# Tuning an antibody Fv against a Flavobacterium monooxygenase

The target is an antibiotic biosynthesis monooxygenase from Flavobacterium, or possibly one domain of it: MNVNLTAIIKSHPGKEDALKQILFELVKGSRTEEACLQYDLHQVADEPNIFIFHEIWRSAAELEAHGQTPHIVKFIKDSETILLEPVKVYITNKIA

The starting binder is an antibody Fv: VH: QVQLQQWGAGLLKPSETLSLTCGVYGESLEYESWSWVRQPPGKRLEWIGEILAEEYRDYHPSLKSRVTISLDMSKNQFSLNLTSVTAADTAVYFCARISEEQKGALDPWGQGTLVTVSS VL: DIQMTQSPSFVSASVGDRVTITCRASQGVSGNVAWYQQKPGKAPKLVIYAASKLQSGVPSRFSGSGSGTEFTLTISSLQPEDFATYYCQHYSTSYSFGQGTKLEIK

Co-folded model of the target and the binder:
């Protein structure tokens, strides 16, 4: 069963360009995973320090494994002083 | 179908700048990653670097100081500049798409451009 | 950096033969291994991606397998058009190509 996920990531004001570069590296790594079916990064148009991922994963177990990948570990390390708040993750069901 | 065609000068003198362009036909450059790869005569393929959007670039460490990859969204083209060339830079140069569908494998490729740096 | 080593460097085989080419990684890698076919004077063409996935338009006689440090490309019944040099590639944490295997048909 595919897993739909939306993640919201916010930088401190003035750190949005630094976060964007970190997130591009995360996109590169995540898209190489076989279980990654969609990994789309958006920047909120009128709040540029806010980024949103729209993700689809092949299974919940493989999404869990994604959390242990080198690119996730690197993201956590590189972003620790840049994030305004912890990443907000929503597992969703498509209803329309 | 996506097709890549490439062009640029094929004969250079030492210390000149290699400049190649890859035109992308059949899809937009936007949101995909694009790469350059080279193959010295009789040797294996060597990845040079990649670009994702106009804001992310990653280059092979041995070439990082001399390489620039750029996008031109208005022309749907991306380019390779390699400065201060020497005879060691003689190779066939290929552009290629880093395919999200194929999980980062290279498909399709441009036709290749032989670049010869005189000794 | 991960090094990819192919064996054999050269294969001479007859039409109809089963051919296996091996690629070994210097350390364990994900299944992000691709195989490319390159004919003289041409760009490489993707044959297999993700270790075992057949690229669209590639004949079903081609197959890939492997995990960890060892990956294989198999051609189950060699055809004359399969004469080429084959390269493996790791493409996850780094981009490393094997040195190539030249396949010639007797």
């Amino acid at each position: 069963m595919n897993v739909n996920l939306t993640a919201i990531i916010k930088s401190h004001p003035g750190k949005e360009d630094a976060l964007k570069q970190i997130l591009f590296e995360l996109v590169k790594g995540s898209r190489t995973e076989e279980a990654c079916l969609q990994y789309d990064l958006h920047q909120v148009a009128d709040e540029p320090n806010i980024f949103i991922f729209h993700e689809i994963w092949r299974s919940a177990a493989e999404l869990e494994a994604h959390g242990q990948t080198p690119h996730i570990v690197k993201f956590i390390k590189d972003s620790e002083t840049i994030l305004l708040e912890p990443v907000k993750v929503y597992i969703t069901n498509k209803i329309a | 179908q996506v097709q890549l065609q490439q062009w640029g000068a094929g004969l250079l003198k030492p210390s000149e700048t290699l400049s190649l362009t890859c035109g992308v036909y059949g899809e937009s450059l936007e949101y995909e990653s694009w790469s350059w790869v080279r193959q010295p005569p009789g040797k294996r393929l060597e990845w040079i670097g990649e670009i994702l959007a106009e804001e992310y670039r990653d280059y092979h460490p041995s070439l990082k100081s001399r390489v620039t990859i750029s996008l031109d969204m208005s022309k749907n083209q991306f380019s390779l500049n390699l400065t201060s060339v020497t005879a060691a830079d003689t190779a066939v140069y290929f552009c290629a798409r880093i395919s999200e569908e194929q999980k980062g494998a290279l498909d399709p490729w441009g036709q290749g451009t032989l670049v010869t740096v005189s000794s | 950096d991960i090094q990819m080593t192919q064996s054999p460097s050269f294969v001479s085989a007859s039409v109809g033969d089963r051919v296996t080419i091996t690629c070994r990684a210097s350390q364990g890698v994900s299944g992000n291994v691709a195989w490319y076919q390159q004919k003289p004077g041409k760009a490489p063409k993707l044959v297999i991606y993700a270790a075992s996935k057949l690229q669209s338009g590639v004949p079903s006689r081609f197959s890939g397998s492997g995990s960890g440090t060892e990956f294989t490309l198999t051609i189950s019944s060699l055809q004359p058009e399969d004469f080429a040099t084959y390269y493996c590639q790791h493409y996850s944490t780094s981009y490393s190509f094997g040195q190539g295997t030249k396949l010639e048909i007797k």

The site centres on a helical stretch of the target carrying Lys20, Gln21, Phe24, Glu25, Val27, Lys28, Arg31 and Thr32. Beside it lie loop residues Glu33, Glu34, Cys36 and Arg58, and strand residues Leu37, Gln38 and Tyr39.

Binder residues are marked HC (heavy chain) or LC (light chain) and numbered sequentially along each chain, without an antibody numbering scheme. Unmarked residues belong to the target. Each step mutates the template, meaning the best design so far, and is compared with it. All structures and mutation effects here come from computer prediction, not from measurement.

## 1. HC Glu50, Asp58 and Glu100

Q: HC Glu50 and Asp58 form salt bridges with Lys28, and HC Glu100 forms one with Arg31. What happens on changing HC glutamate 50 to glutamine, aspartate 58 to lysine and glutamate 100 to tyrosine?

A: Predicted binding is far weaker, with no reliable docked structure, so the template stays. Removing three acids and placing a positive charge near Lys28 probably spoils the charge match.

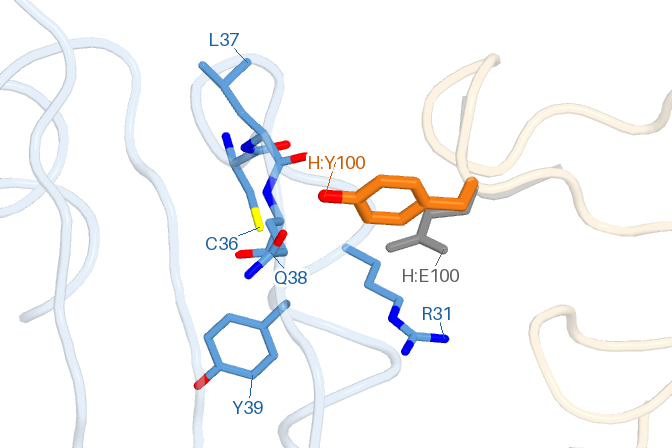
HC glutamate 100 to tyrosine, overlaid on the template's pose near Arg31 and Gln38, with the old side chain gray, the new one orange and target residues blue. Here and below, any dashes link polar atoms that lie close in one sampled model; the description keeps to bonds found in a majority of the models.

## 2. HC Tyr56

Q: In CDR-H2, HC Tyr56 rests against Phe24 and Glu25. What does changing tyrosine 56 to phenylalanine do?

A: Predicted binding is essentially unchanged, and the template keeps tyrosine. Phenylalanine makes the same contacts, suggesting that the hydroxyl adds little.

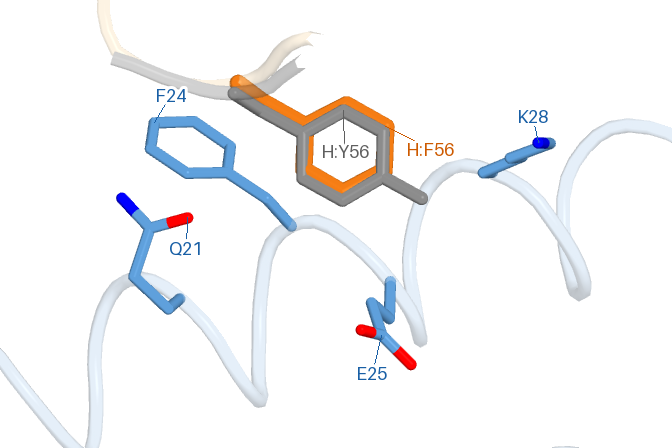
HC tyrosine 56 to phenylalanine, beside Phe24 and Glu25.

## 3. HC Ala53, HC Lys103 and LC Tyr95

Q: HC Ala53 touches Phe24, and LC Tyr95 lies against Lys28. HC Lys103 runs along Thr32, Glu33 and Glu34 and hydrogen-bonds to the Cys36 backbone. How about HC alanine 53 to valine, HC lysine 103 to aspartate and LC tyrosine 95 to tryptophan?

A: The trio is predicted to weaken binding sharply and is dropped. No dependable pose emerges. Aspartate cannot donate lysine's hydrogen bond and would face two glutamates, though the two bulkier substitutions may also hurt.

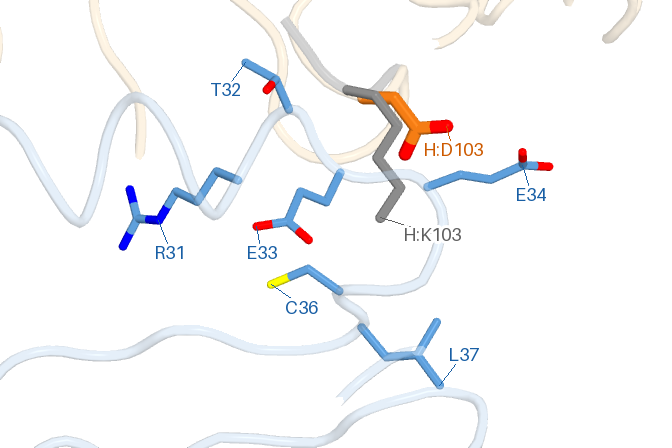
HC lysine 103 to aspartate, overlaid on the template's pose near Glu33, Glu34 and Cys36.

## 4. HC Lys103, LC Asn32 and LC Tyr91

Q: HC Lys103 lines the Glu34 loop, LC Asn32 hydrogen-bonds to the Thr32 backbone, and LC Tyr91 grazes Thr32. What follows from HC lysine 103 to arginine, LC asparagine 32 to methionine and LC tyrosine 91 to leucine?

A: This variant is predicted to bind more weakly and is set aside. HC Arg103 bonds to the backbones of Glu34 and Cys36, LC Met32 shifts to Glu34, and LC Leu91 still grazes Thr32. LC Thr93 gains a backbone bond to Lys28, but the lost grip on Thr32 may outweigh these additions.

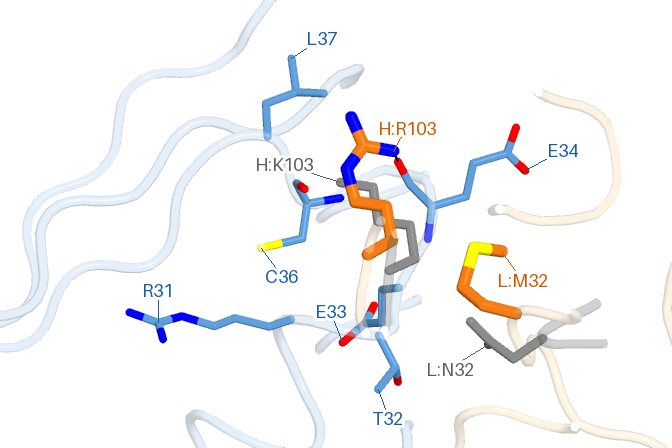
HC lysine 103 to arginine and LC asparagine 32 to methionine, near Thr32, Glu34 and Cys36.

## 5. HC Tyr31

Q: HC Tyr31, in CDR-H1, hydrogen-bonds to Arg31 through its backbone. What is the effect of tyrosine 31 to asparagine?

A: Predicted binding is weaker, so tyrosine stays. The backbone bond survives, leaving the loss unexplained by the contacts.

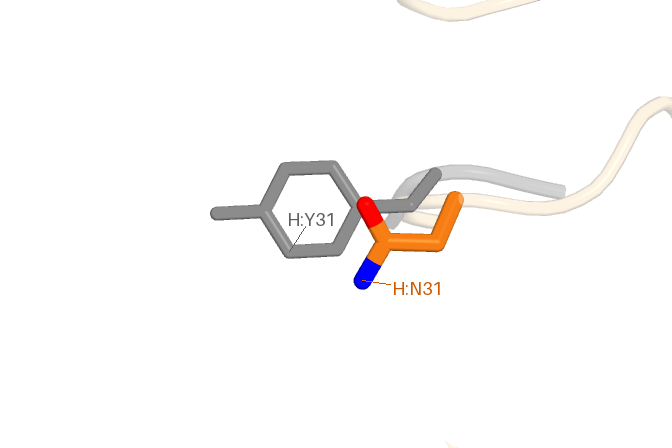
HC tyrosine 31 to asparagine, with no target residue near enough to draw.

## 6. LC Gly31, Lys53 and Tyr95

Q: LC Gly31 has no consistent target contact, LC Lys53 forms a salt bridge with Glu34, and LC Tyr95 leans on Lys28. What comes of LC glycine 31 to threonine, lysine 53 to tyrosine and tyrosine 95 to histidine?

A: The set is predicted to strengthen binding and becomes the template. LC Tyr53 lies against Glu34 and hydrogen-bonds to both it and Arg58. LC His95 bonds to Lys28 and LC Thr31 brushes Glu34, while LC Asn32 loses its packing against Thr32. The wider polar network may explain the gain, but no one mutation can take the credit.

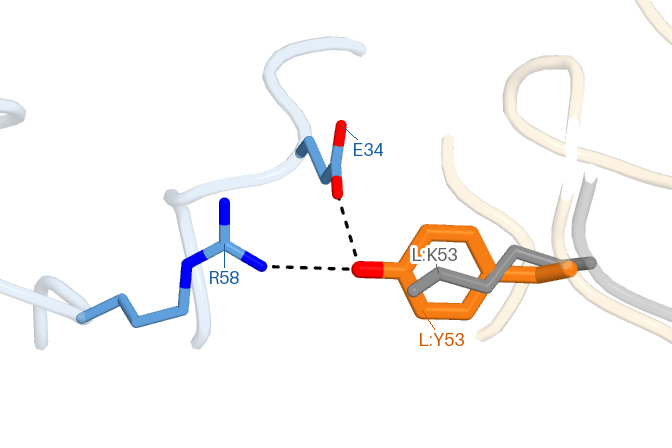
LC lysine 53 to tyrosine, beside Glu34 and Arg58.

## 7. LC Thr93

Q: LC Thr93, in CDR-L3, makes no lasting contact with the target. What about threonine 93 to aspartate?

A: Predicted binding holds about level, and the template stands. Aspartate finds no partner either, and LC His95 loses its bond to Lys28 at no evident cost.

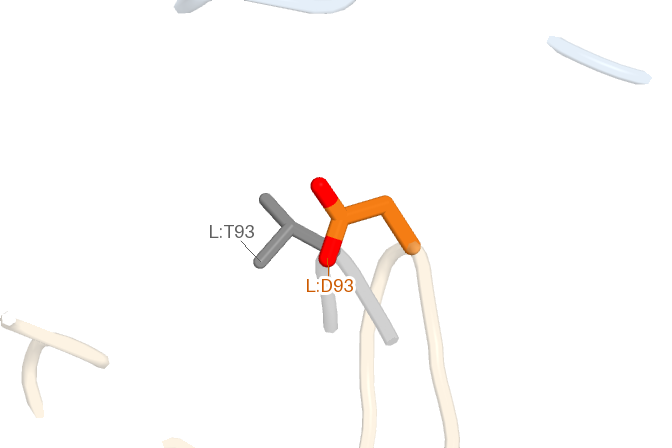
LC threonine 93 to aspartate, with no target residue in drawing range.

## 8. HC Leu52, HC Lys103 and LC Tyr91

Q: HC Leu52 sits against Phe24. HC Lys103 and LC Tyr91 both contact Thr32, with the lysine also reaching Glu34 and Cys36. What happens with HC leucine 52 to glycine, HC lysine 103 to serine and LC tyrosine 91 to threonine?

A: Predicted binding is much weaker, no trustworthy complex forms, and the mutations are discarded. All three shorten side chains, probably leaving gaps at both Phe24 and Thr32.

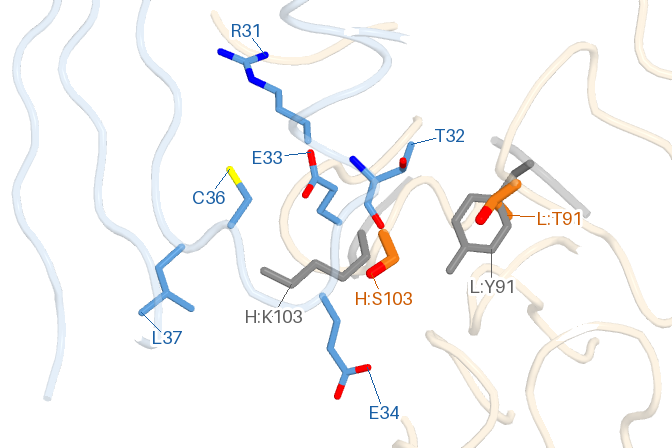
HC lysine 103 to serine and LC tyrosine 91 to threonine, overlaid on the template's pose near Thr32 and Glu34.

## 9. HC Glu55, Tyr56 and Lys103

Q: HC Glu55 pairs with Lys20, touches Phe24 and bonds to Gln21 through its backbone. HC Tyr56 covers Phe24, Glu25 and Lys28, and HC Lys103 holds the Glu34 loop. How do HC glutamate 55 to aspartate, tyrosine 56 to aspartate and lysine 103 to arginine fare?

A: They are predicted to weaken binding greatly and are not kept. The pose is too uncertain to read. Plausibly, the short acids cover Phe24 poorly, and HC Asp56 repels Glu25.

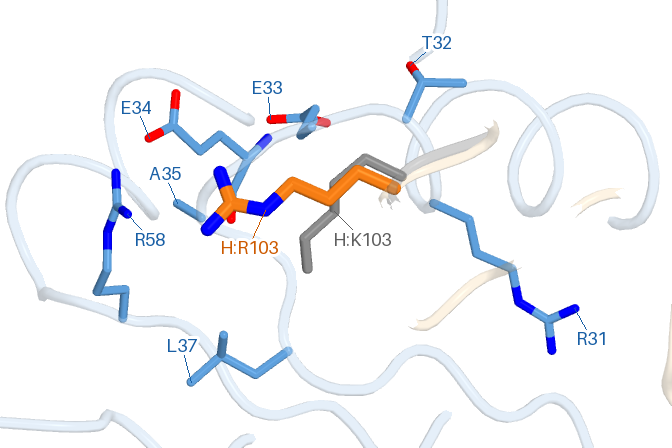
HC lysine 103 to arginine, overlaid on the template's pose near Thr32, Glu34 and Arg58.

## 10. HC Gly104, LC Thr31 and LC Ser92

Q: HC Gly104, LC Thr31 and LC Ser92 only skim Arg31, Glu34 and Thr32, respectively. What results from HC glycine 104 to asparagine, LC threonine 31 to aspartate and LC serine 92 to arginine?

A: The variant is predicted to bind far more weakly and lacks a credible pose, so the template remains. Larger residues at HC 104 and LC 92 may crowd the helix, while LC Asp31 could repel Glu34.

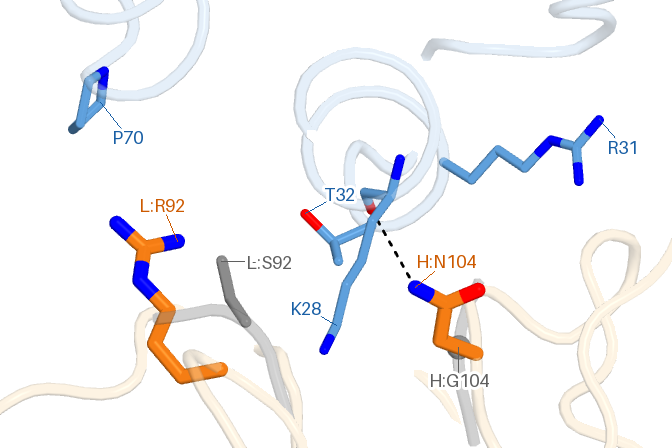
HC glycine 104 to asparagine and LC serine 92 to arginine, near Lys28, Arg31 and Thr32.

## 11. HC Ala53, HC Glu100 and LC Ser92

Q: HC Ala53 touches Phe24, and LC Ser92 skims Thr32. HC Glu100 forms a salt bridge with Arg31 but also sits near the negatively charged Asp40. What about HC alanine 53 to glycine, HC glutamate 100 to leucine and LC serine 92 to glycine?

A: Predicted binding is stronger, and all three enter the template. HC Leu100 rests against Arg31, HC Gly53 leaves the interface, and LC Gly92 brushes Lys28 and Thr32. Escaping repulsion from Asp40 may repay the lost salt bridge, although the glycines could contribute too.

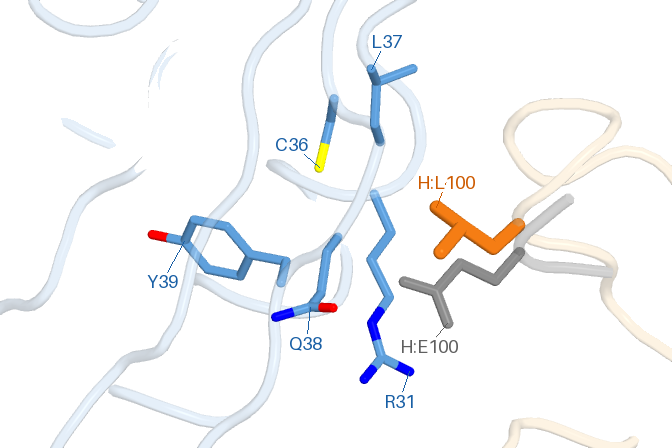
HC glutamate 100 to leucine, near Arg31, Cys36 and Gln38.

## 12. HC Asp58, HC Leu100 and LC Thr93

Q: HC Asp58 pairs with Lys28, which LC Thr93 now grazes, and HC Leu100 lies along Arg31. What follows from HC aspartate 58 to leucine, HC leucine 100 to tryptophan and LC threonine 93 to alanine?

A: The combination is predicted to weaken binding and is left behind. HC Trp100 still meets Arg31, and LC Ala93 bonds to Lys28 through its backbone. HC Leu58 hardly reaches Lys28, making the lost salt bridge a likely culprit.

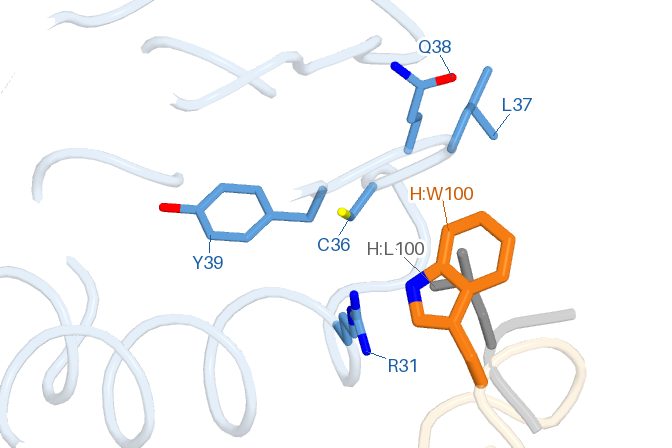
HC leucine 100 to tryptophan, near Arg31, Cys36 and Gln38.

## 13. HC Tyr56

Q: HC Tyr56 contacts Phe24 and Glu25, and currently hydrogen-bonds to the latter. What does tyrosine 56 to proline do?

A: Predicted binding is far weaker, without a convincing pose, so tyrosine remains. Proline probably lacks the reach to cover Phe24, and its constrained backbone may distort CDR-H2.

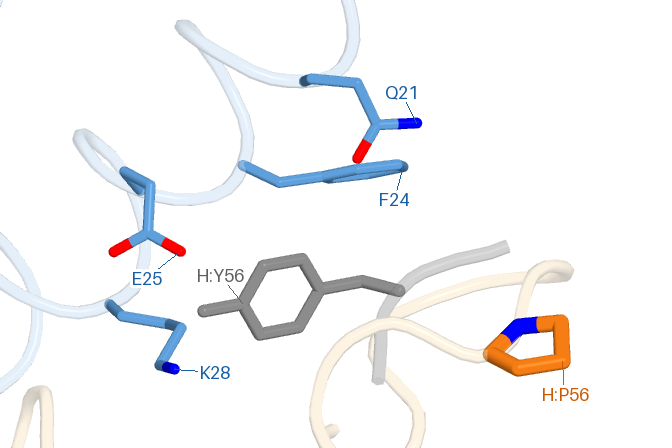
HC tyrosine 56 to proline, near Phe24 and Glu25.

## 14. HC Leu52, HC Asp58 and LC Tyr91

Q: HC Leu52 contacts Phe24 and Val27, HC Asp58 pairs with Lys28, and LC Tyr91 presses on Thr32. How about HC leucine 52 to isoleucine, HC aspartate 58 to asparagine and LC tyrosine 91 to asparagine?

A: This design is predicted to bind more weakly and is not adopted. HC Ile52 keeps Phe24 but misses Val27, HC Asn58 forms no salt bridge, and LC Asn91 only grazes Thr32. New hydrogen bonds from LC Asn32 to Thr32 and LC Thr93 to Lys28 apparently cannot compensate.

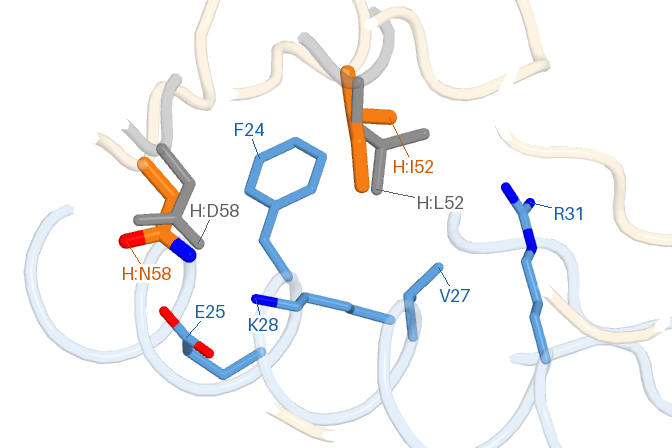
HC leucine 52 to isoleucine and aspartate 58 to asparagine, near Phe24, Val27 and Lys28.

## 15. HC Tyr56, LC Thr31 and LC Tyr53

Q: HC Tyr56 covers Phe24 and Glu25, LC Thr31 brushes Glu34, and LC Tyr53 links Glu34 and Arg58. What comes of HC tyrosine 56 to arginine, LC threonine 31 to leucine and LC tyrosine 53 to aspartate?

A: Predicted binding scarcely moves, so the template stays. HC Arg56 still covers Phe24, bonds to Gln21 and forms a salt bridge with Glu25, though it nears the positive Lys28. LC Asp53 brings like charge toward Glu34, LC Leu31 loses contact, and HC Glu55 lets go of Gln21 and Phe24. Gains and losses may cancel.

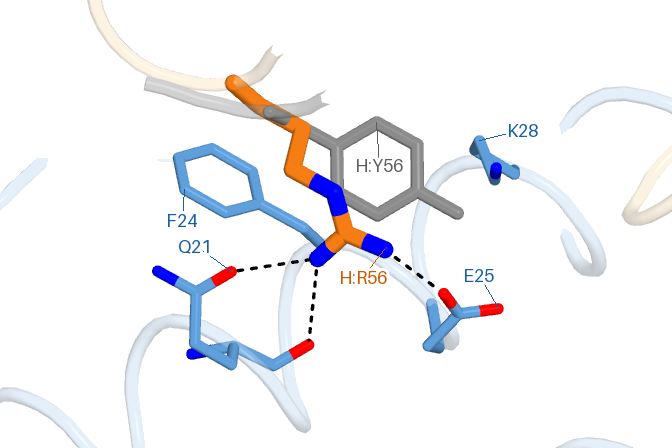
HC tyrosine 56 to arginine, near Gln21, Phe24, Glu25 and Lys28.

## 16. HC Glu54

Q: HC Glu54, in CDR-H2, has no steady partner on the target. What is the effect of glutamate 54 to glycine?

A: The mutant is predicted to bind more tightly and becomes the template. The contacts do not say why: glycine gains none, and hydrogen bonds from HC Tyr56 to Glu25 and HC Lys103 to the Glu34 backbone disappear. Perhaps glycine eases the loop's turn.

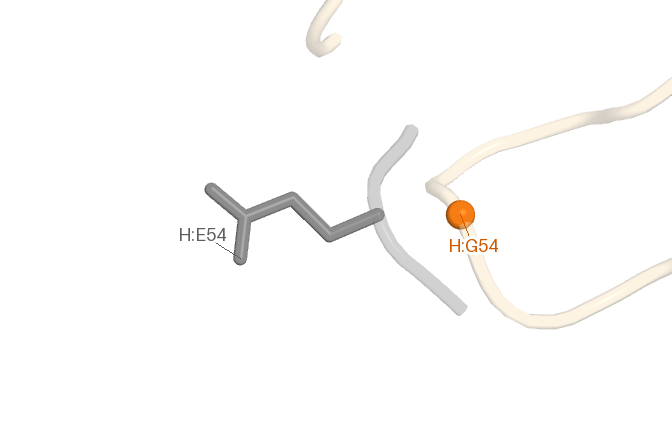
HC glutamate 54 to glycine, with no target residue close enough to show.

## 17. LC Ser94

Q: LC Ser94, in CDR-L3, makes no regular target contact. What happens with serine 94 to threonine?

A: Predicted binding is about the same, and serine is retained. Threonine also stays clear of the target, and HC Lys103 loses contact with Thr32 without apparent penalty.

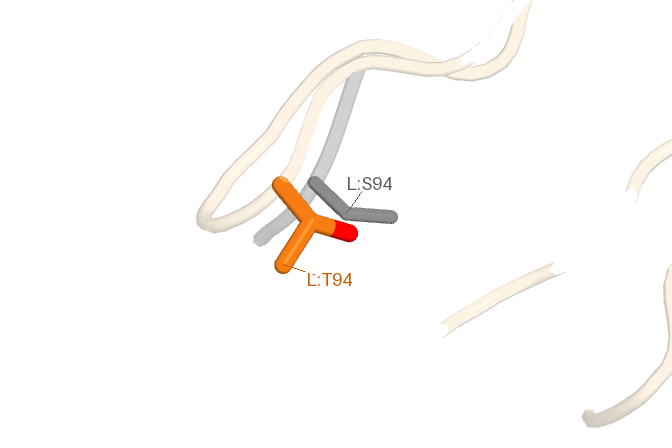
LC serine 94 to threonine, with no target residue near enough to appear.

## 18. HC Tyr56, HC Leu100 and LC Tyr53

Q: HC Tyr56 rests on Phe24 and Glu25, HC Leu100 nestles against Arg31, Cys36 and Gln38, and LC Tyr53 bonds to Glu34 and Arg58. How do HC tyrosine 56 to threonine, HC leucine 100 to arginine and LC tyrosine 53 to phenylalanine fare?

A: They are predicted to weaken binding substantially, and the template stands. HC Thr56 loses contact, and LC Phe53 touches Glu34 without hydrogen bonds. HC Arg100 pairs with Asp40 but sits against the like-charged Arg31. HC Tyr31 and Glu55 also lose their backbone bonds, so the damage is probably shared.

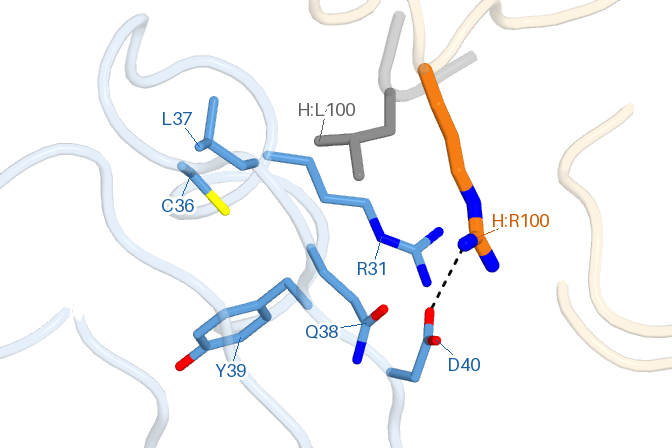
HC leucine 100 to arginine, near Arg31, Gln38 and Asp40.

## What this target wants from a binder

The best design comes from step 16 and also carries the mutations of steps 6 and 11: VH: QVQLQQWGAGLLKPSETLSLTCGVYGESLEYESWSWVRQPPGKRLEWIGEILGGEYRDYHPSLKSRVTISLDMSKNQFSLNLTSVTAADTAVYFCARISLEQKGALDPWGQGTLVTVSS VL: DIQMTQSPSFVSASVGDRVTITCRASQGVSTNVAWYQQKPGKAPKLVIYAASYLQSGVPSRFSGSGSGTEFTLTISSLQPEDFATYYCQHYGTSHSFGQGTKLEIK

It is predicted to bind far more tightly than the starting Fv, with a confidently modelled interface.

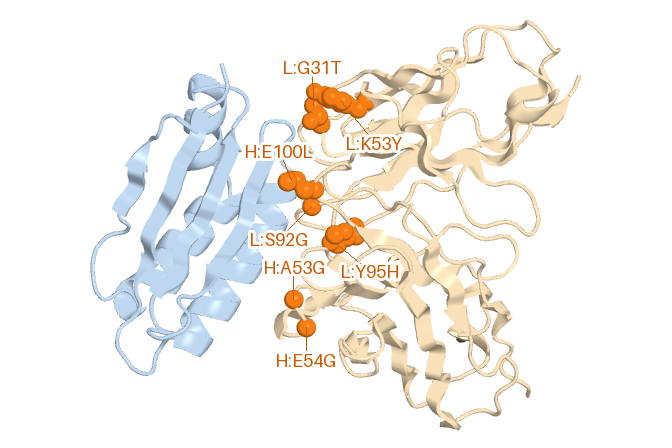
The final complex, with the target pale blue, the binder pale orange and side chains that differ from the start as orange spheres.

On the helix, the predictions favor acids facing the lysines: HC Glu50 and Asp58 at Lys28, and HC Glu55 at Lys20. Around Phe24 they favor HC Leu52 and a large side chain at HC 56, where tyrosine and phenylalanine perform alike and arginine is tolerated alongside other mutations. Between Arg31 and Asp40, the preferred choice at HC 100 is neutral, medium-sized leucine.

Around Thr32 and Glu34, the favored arrangement is HC Lys103 reaching the Cys36 backbone, LC Tyr91 for packing, and hydrogen-bonding side chains at LC Thr31, Asn32 and Tyr53. LC His95 adds a polar contact to Lys28. Glycine is favored at HC 54 and accompanies a gain at HC 53 and LC 92.

The predictions argue against short residues or proline at HC 56, asparagine at HC 31, removing the acids around Lys28, and replacing HC Lys103. Only the mutations at HC 31, 54 and 56 and LC 93 and 94 are tested alone, so the other preferences rest on combinations and are less certain.